User: The target is the ribosomal protein S18 acetylase RimI-like enzyme from Bacillota.

Target sequence: MKIRRIQEADLWTVAYIIRRNLDEVMAEQHSPAVIEKYKNQNTQEKLLKQMDWKEIYVVEDHSGIIATGAIASFGGQNKPRYSISNFFVKPELQHKGVGKLLMEHLLNEARKKNALTLHVPSSNNAVAFYEKMGFVTDKIQDDREDEITWLTMAMK

Starting minibinder: MELDRDEAEQPIEFAGSFPDDPNTQALVAELEAALERDGPSDELSPEANEIARRLFSAFFGDGL

Folding the sequences together gives this model.
């Protein structure tokens, strides 16, 4: 397996993996309105624009792209904080160590950036995975209209 | 998570990539108004902080 930066040629496949996750995995635990919102945010066109401010990685094997995930700065000048986002593994390849492999890569990227903390806005189905990776659920959460749980990891 | 002003203003720039998305632009307008009410302080009110986190989550949704 190889982890590399996303290219424009990958965008259709990445958008498809995200859409499959929304329809086949997240829809079991999220409202249709939230699912539709995330579909609209992650079209091929919108992913292209996200490349301008996120470092988007893909996991590639002999079959092609099997996972995606991104790291981005919050842009603060006083504390180097970063986000993890768009973290998806092909549904049939979940729970087989692909997500752990990609997360370890993103953690290494965060360390290279001297990140103080790493933050993730998690879907319901992913909270347990992030906790296993060392994230802690934030004590204060927003009103949950977007059905997001924020988790944080201190990078030391 | 508590954002500072520089962090909260970053997604306003990113929202410029989505001018035709009325939900995103409504959140930008709410955030800009809240930041104006807060003044130039680096520390945000709870209201501005929540709107900024909602704007970030609009760009950052996840699933495994």
């Amino acid at each position: 397996m190889k982890i590399r930066r996303i290219q424009e040629a990958d965008l259709w496949t990445v958008a498809y993996i995200i859409r499959r996750n929304l329809d086949e995995v997240m829809a079991e635990q999220h409202s249709p309105a939230v699912i539709e919102k995330y579909k609209n945010q992650n079209t091929q066109e919108k992913l292209l624009k996200q490349m301008d401010w996120k470092e988007i990685y893909v996991v590639e094997d002999h079959s092609g792209i099997i996972a995606t995930g991104a790291i981005a700065s919050f842009g603060g000048q006083n504390k180097p904080r970063y986000s993890i986002s768009n973290f998806f593994v092909k549904p049939e390849l979940q729970h087989k160590g692909v997500g752990k492999l990609l997360m370890e890569h993103l953690l290494n990227e965060a360390r290279k950036k001297n990140a103080l903390t790493l933050h993730v806005p998690s879907s319901n189905n992913a909270v347990a995975f992030y906790e296993k990776m060392g994230f802690v659920t934030d004590k204060i959460q927003d009103d949950r209209e977007d059905e997001i749980t924020w988790l944080t990891m201190a990078m030391k | 998570m508590e954002l500072d002003r520089d962090e909260a203003e970053q997604p306003i720039e990113f929202a410029g990539s989505f001018p035709d998305d009325p939900n995103t632009q409504a959140l930008v307008a709410e955030l800009e108004a809240a930041l104006e009410r807060d003044g130039p302080s680096d520390e945000l009110s709870p209201e501005a902080n929540e709107i900024a986190r909602r704007l970030f989550s609009a760009f950052f949704g996840d699933g495994l």

Model: All structures and binding effects discussed here are computed predictions, not experimental measurements.

User: What does Leu3His + Gly63Gln do to the starting binder?

Model: Both sit in loops: Leu3 rests on target Phe74, and Gly63 grazes target residues including Met26, Phe87 and Phe88. The variant ranks worse than the start, which remains the reference. No reliable pose emerges, so crowding by the larger glutamine is only a possibility.

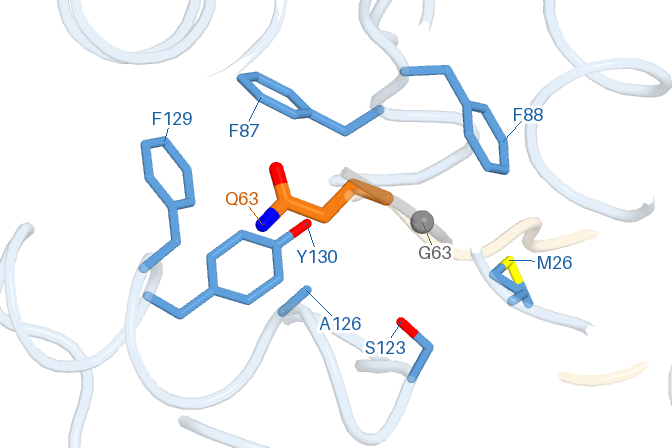
Gly63Gln near target Met26, Phe87 and Phe88, with the old residue gray, the new one orange and the target blue. Throughout, dashed lines are the polar contacts of just the one model drawn; the discussion ignores those that don't recur across predictions.

User: What about Arg54Leu + Phe56Glu in helix 3?

Model: Arg54 only brushes target Glu145, while Phe56 lies against target Phe74 and Trp150. Predicted binding is reduced. The new pose is uncertain, but a carboxylate is probably a poor replacement for a ring on this aromatic surface.

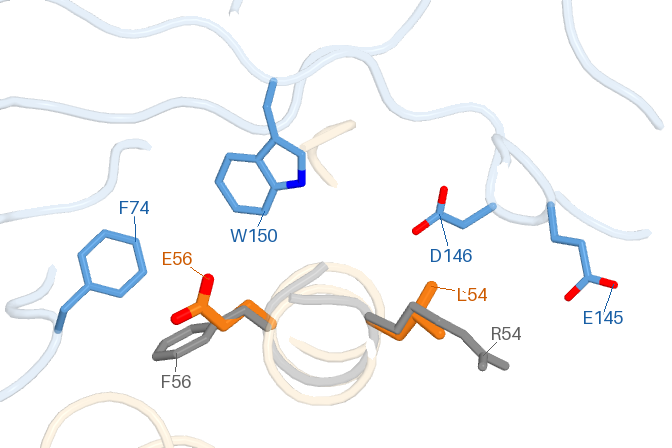
Arg54Leu + Phe56Glu overlaid on the reference pose, near target Phe74, Glu145 and Trp150.

User: And Leu3Val + Phe60Ser?

Model: Leu3 touches target Phe74, and Phe60 in helix 3 nestles among target Trp53, Lys54, Ala72, Ser83, Ser85 and Pro121. The pair is predicted to impair binding. There is no dependable pose, though a small, polar serine would plausibly leave the ring's space unfilled.

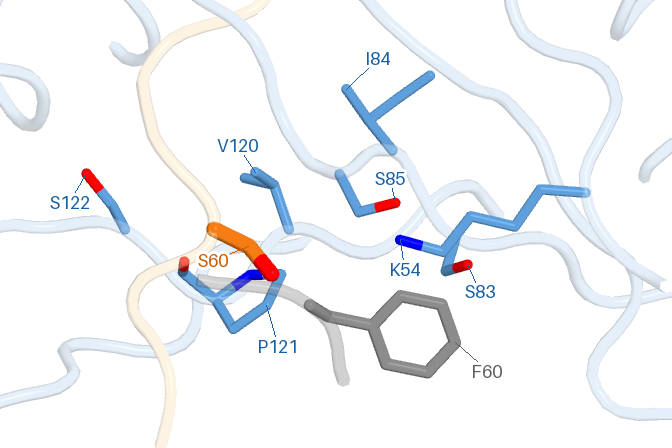
Phe60Ser overlaid on the reference pose, near target Lys54, Ser83, Ser85 and Pro121.

User: How does Glu2Arg + Leu3Phe fare?

Model: In the binder's opening loop, Glu2 hydrogen-bonds through its backbone to target Arg81, and Leu3 meets target Phe74. Predicted binding is essentially unchanged, so the reference stays. Both contacts survive, and Arg2 adds a salt bridge to target Asp142. Hydrogen bonds lost from binder Met1 and Gln10 may offset that addition.

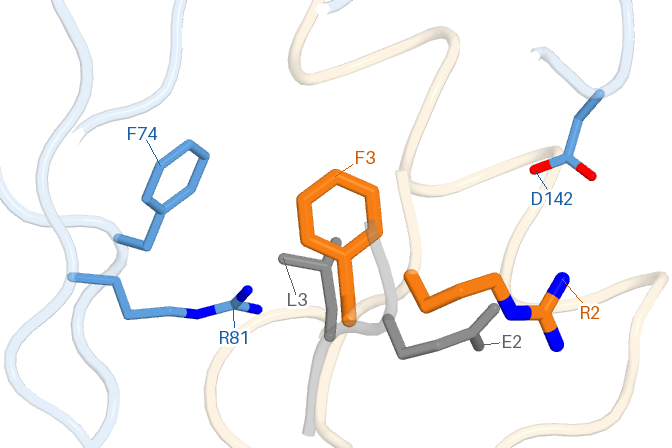
Glu2Arg + Leu3Phe with target Phe74, Arg81 and Asp142.

User: What happens with Phe14Lys + Phe59Ile?

Model: Phe14 in helix 1 and Phe59 in helix 3 both press on target Trp53, and the Phe59 backbone bonds to target Lys54. The predicted gain is large, and this becomes the reference. Both new residues still touch Trp53, but the pose shifts: binder Glu7 gains a salt bridge to target Lys79, and binder Ser17 a hydrogen bond to Trp53. Shedding bulky rings may let the binder settle better, though neither substitution can be credited alone.

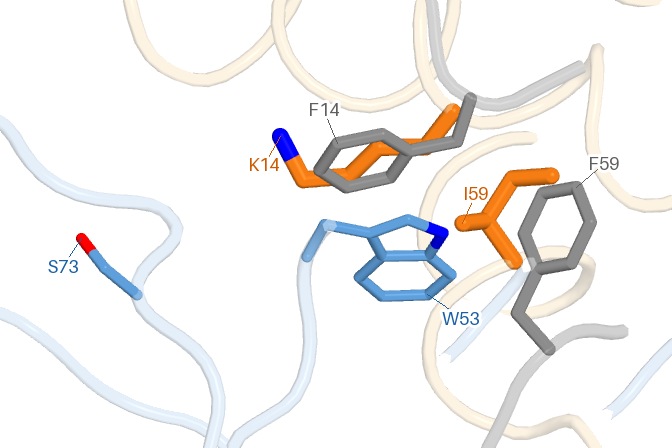
Phe14Lys + Phe59Ile with target Trp53 and Ser73.

User: What does Pro11Leu + Asp62Arg do from there?

Model: Pro11 in helix 1 has no steady partner, and Asp62 at the end of helix 3 now leans on target Gln41. The modelled interaction gets stronger, and both substitutions carry forward. Arg62 forms a salt bridge with target Asp146 and lies along target Lys37, Tyr38 and Gln41, despite the lysine's like charge. Leu11 makes no steady contact, so the benefit could come from arginine's reach, a more regular helix without proline, or both.

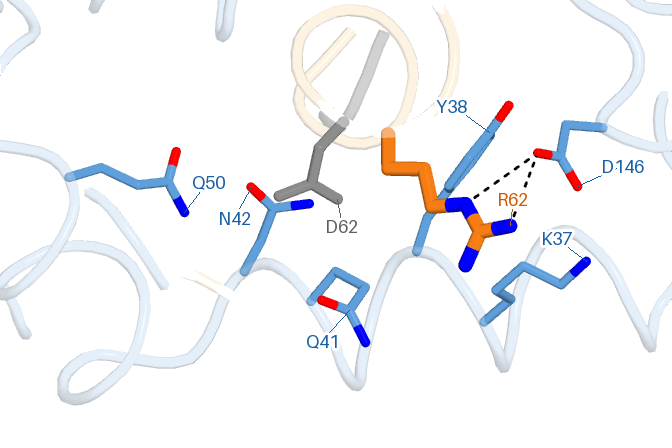
Asp62Arg among target Lys37, Tyr38, Gln41 and Asp146.

User: How about Leu3Thr + Glu7Val?

Model: Leu3 sits on target Phe74. Glu7 in helix 1 touches target Phe74 and Gly75 and pairs with the charges of Lys79 and Arg81. This variant ranks far worse. Val7 keeps the Phe74 and Gly75 contacts but neither salt bridge, and Thr3 leaves Phe74. Lost charge pairing and lost hydrophobic contact probably both matter.

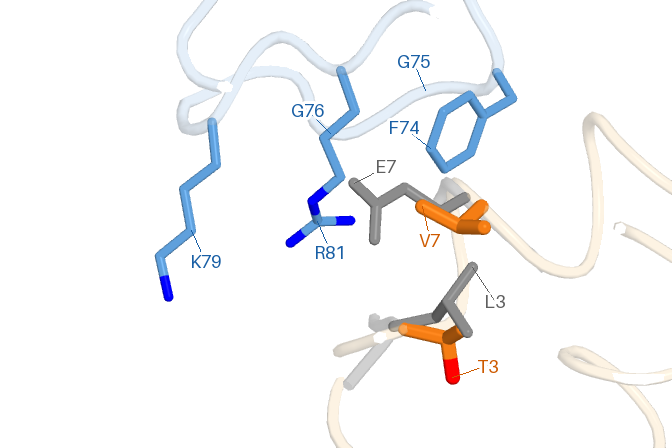
Leu3Thr + Glu7Val with target Phe74, Gly75, Lys79 and Arg81.

User: And Asp20Glu + Ser57Tyr?

Model: Loop residue Asp20 forms a salt bridge with target Lys46, while Ser57 in helix 3 hydrogen-bonds to target Asp143 and Trp150. The result is a predicted loss. Glu20 keeps the charge but loses the bridge, and Tyr57 lies against target Asp142 and Trp150 without serine's hydrogen bonds. Added bulk apparently fails to replace those polar contacts.

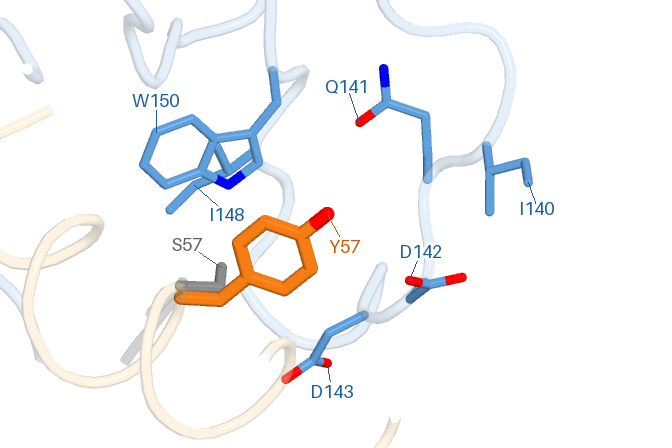
Ser57Tyr beside target Asp142, Asp143 and Trp150.

User: What comes of Gln10Asn + Asn23Glu?

Model: Gln10 in helix 1 bonds to the backbone of target Gly75, and Asn23 in helix 2 has no lasting contact. Predicted binding is improved, making this the reference. Asn10 only skims the target, whereas Glu23 forms a salt bridge with target Lys37, although target Asp146 is also close. That bridge is a plausible cause, but the pair does not isolate it.

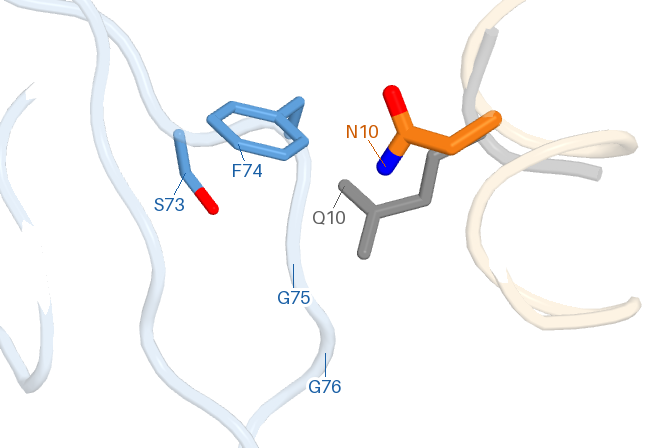
Gln10Asn near target Ser73, Phe74 and Gly75.

User: How does Phe56Met + Ser57Trp compare?

Model: Phe56 contacts target Phe74 and Trp150, and Ser57 bonds to target Asp143 and Trp150. The modelled interaction gets much weaker. Met56 retains both aromatic partners, while Trp57 spreads over target Ile140, Gln141, Asp142 and Trp150 without the hydrogen bonds. As with tyrosine, losing serine's bonds may be costly, though removing the ring at 56 could contribute.

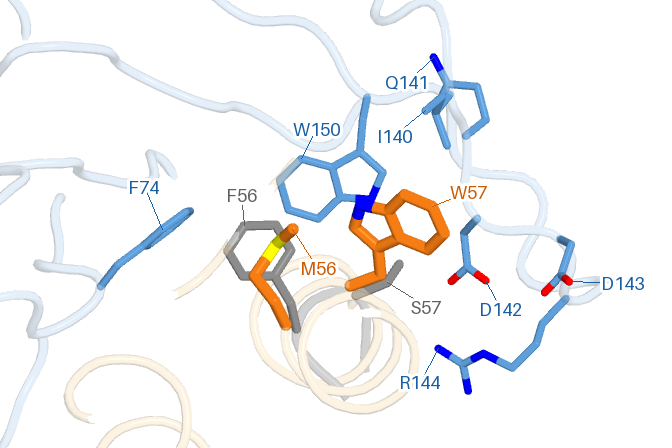
Phe56Met + Ser57Trp with target Phe74, Ile140, Asp143 and Trp150.

User: What about Glu23Trp + Ser57Leu?

Model: Glu23 pairs with target Lys37, and Ser57 has its hydrogen bonds to target Asp143 and Trp150. Predicted binding is sharply reduced. Trp23 finds no stable partner, and Leu57 merely rests on Trp150. The likely problem is that these hydrophobic residues give up polar interactions at both sites.

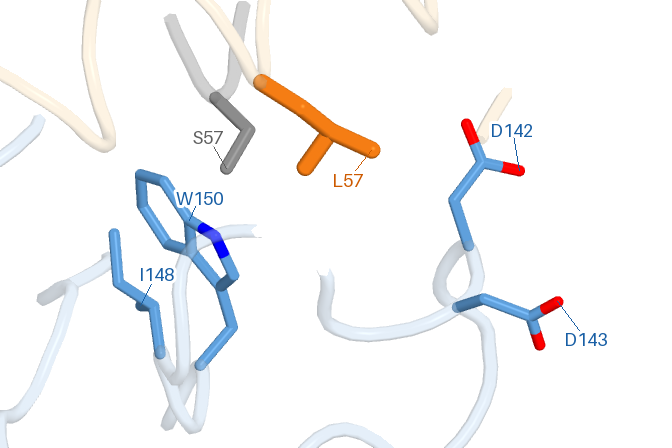
Ser57Leu near target Asp143, Ile148 and Trp150.

User: And Phe18Arg + Asp21Ala, in the loop after helix 1?

Model: Phe18 lies against target Gln41 and Gln50, while Asp21 hardly reaches Gln41. The variant ranks worse. Neither new residue holds a contact, and binder Ser17 loses its bond to target Trp53. The phenyl ring may help seat this loop, even against polar neighbours.

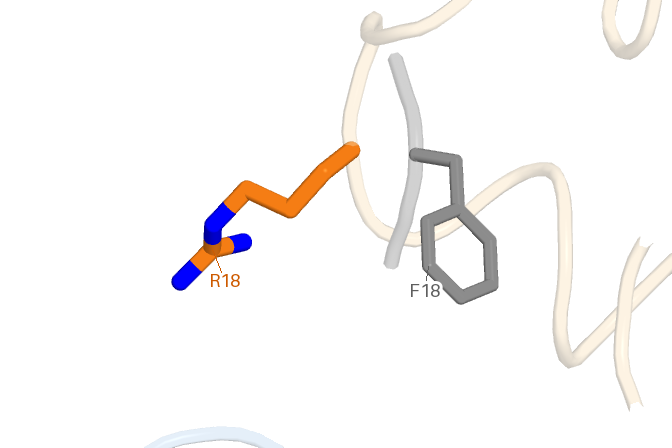
Phe18Arg with the reference binder overlaid on the new pose and no target residue near enough to draw.

User: What does Glu7Tyr + Gly61Tyr do?

Model: Glu7 bridges target Lys79 and Arg81, and Gly61 in helix 3 lightly touches target Pro121, Ile148 and Trp150. A large predicted loss follows. Without a trustworthy pose the explanation is tentative: tyrosine lacks the charge used at position 7 and may not fit at 61.

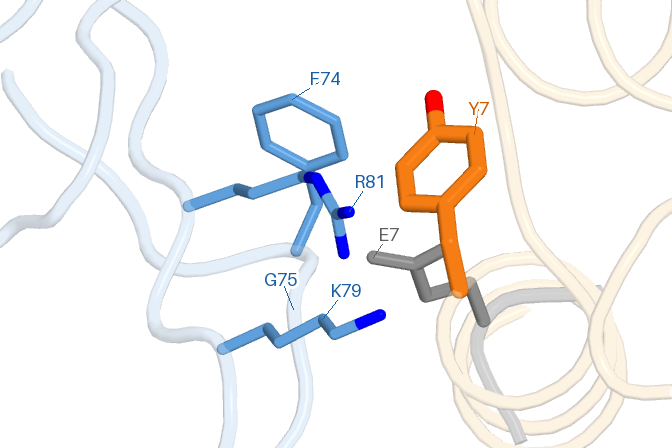
Glu7Tyr with target Phe74, Gly75, Lys79 and Arg81.

User: How does Glu7Val + Leu64Arg fare?

Model: Glu7 holds those same salt bridges, and the terminal Leu64 tucks against target Met26, Tyr38, Phe88, Pro121 and Ser123. These substitutions are predicted to impair binding. Val7 again loses both bridges. Arg64 gains hydrogen bonds to target Ser123 and the Phe87 backbone but leaves Tyr38 and Pro121. The missing charge at 7 is a recurring suspect, so arginine's own effect is unclear.

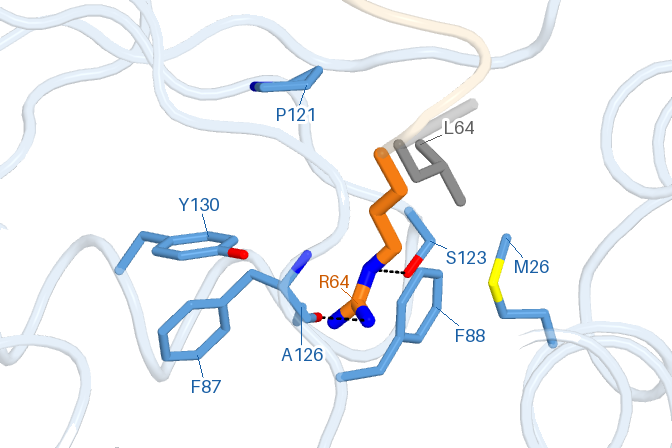
Leu64Arg among target Met26, Phe88, Pro121 and Ser123.

User: What happens with Glu2Gln + Arg62Tyr?

Model: Glu2 makes a backbone bond to target Arg81, while Arg62 touches target Lys37 and Gln41 and pairs with Asp146. The modelled interaction becomes far weaker. Gln2 preserves its bond, but Tyr62 moves onto target Met26, Tyr38 and Ile148. That hydrophobic contact seems a poor trade for the salt bridge.

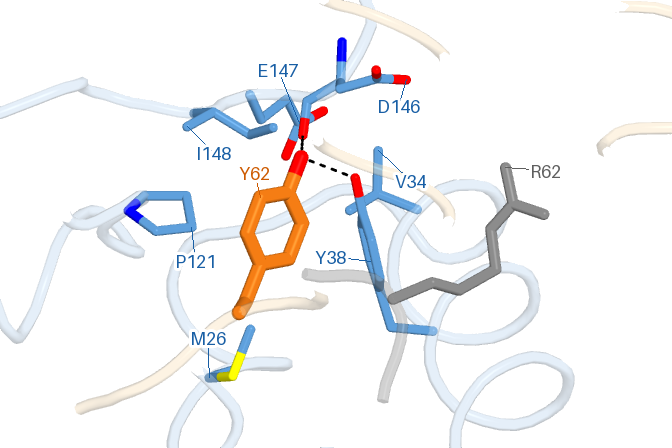
Arg62Tyr with the reference binder overlaid on the new pose, near target Met26, Tyr38, Asp146 and Ile148.

User: And Lys14Met + Ile59Val?

Model: Lys14 and Ile59 both rest on target Trp53. The variant ranks about the same, and the reference stays. Both replacements keep that contact, and Met14 also reaches target Phe74, suggesting that a positive charge at 14 is not essential.

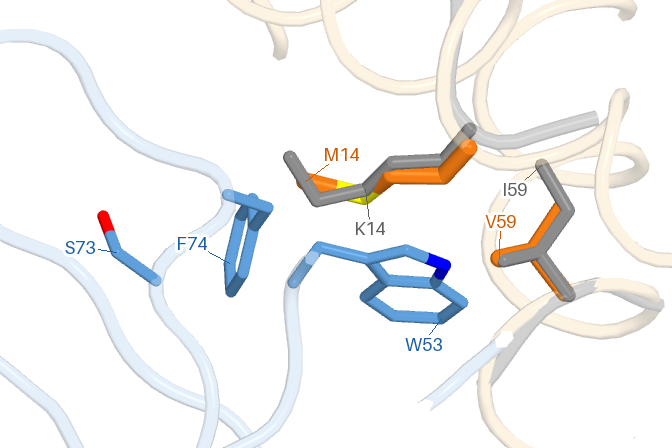
Lys14Met + Ile59Val with target Trp53, Ser73 and Phe74.

User: Which design ranks best overall?

Model: The one carrying Gln10Asn + Pro11Leu + Phe14Lys + Asn23Glu + Phe59Ile + Asp62Arg, whose predicted binding is greatly improved over the start.

Its sequence: MELDRDEAENLIEKAGSFPDDPETQALVAELEAALERDGPSDELSPEANEIARRLFSAIFGRGL

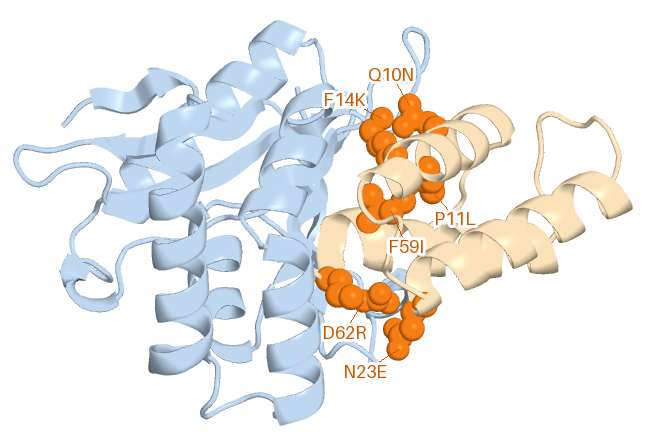
The whole complex, with the target pale blue, the binder pale orange and side chains that differ from the start as orange spheres.

User: What does this target want from a binder?

Model: The predictions favor a hydrophobic centre over target Trp53, Phe74 and Trp150, supplied by binder Phe56 and Phe60, with leucine or phenylalanine at 3. At binder positions 14 and 59, lysine with isoleucine, or methionine with valine, ranks above a pair of phenylalanines. Binder Phe18 and Leu64 extend the packing outward.

Around that centre, they favor matched charges: binder Glu7 with target Lys79 and Arg81, binder Asp20 with target Lys46, binder Glu23 with target Lys37, and binder Arg62 with target Asp146. Position 57 does best as a small serine bonding to target Asp143 and Trp150.

They disfavor giving up those salt bridges, putting bulky residues at 57 or in place of Gly61 and Gly63, and making positions 18, 56 or 60 polar. Since every variant changes two residues, each single-position preference remains an inference.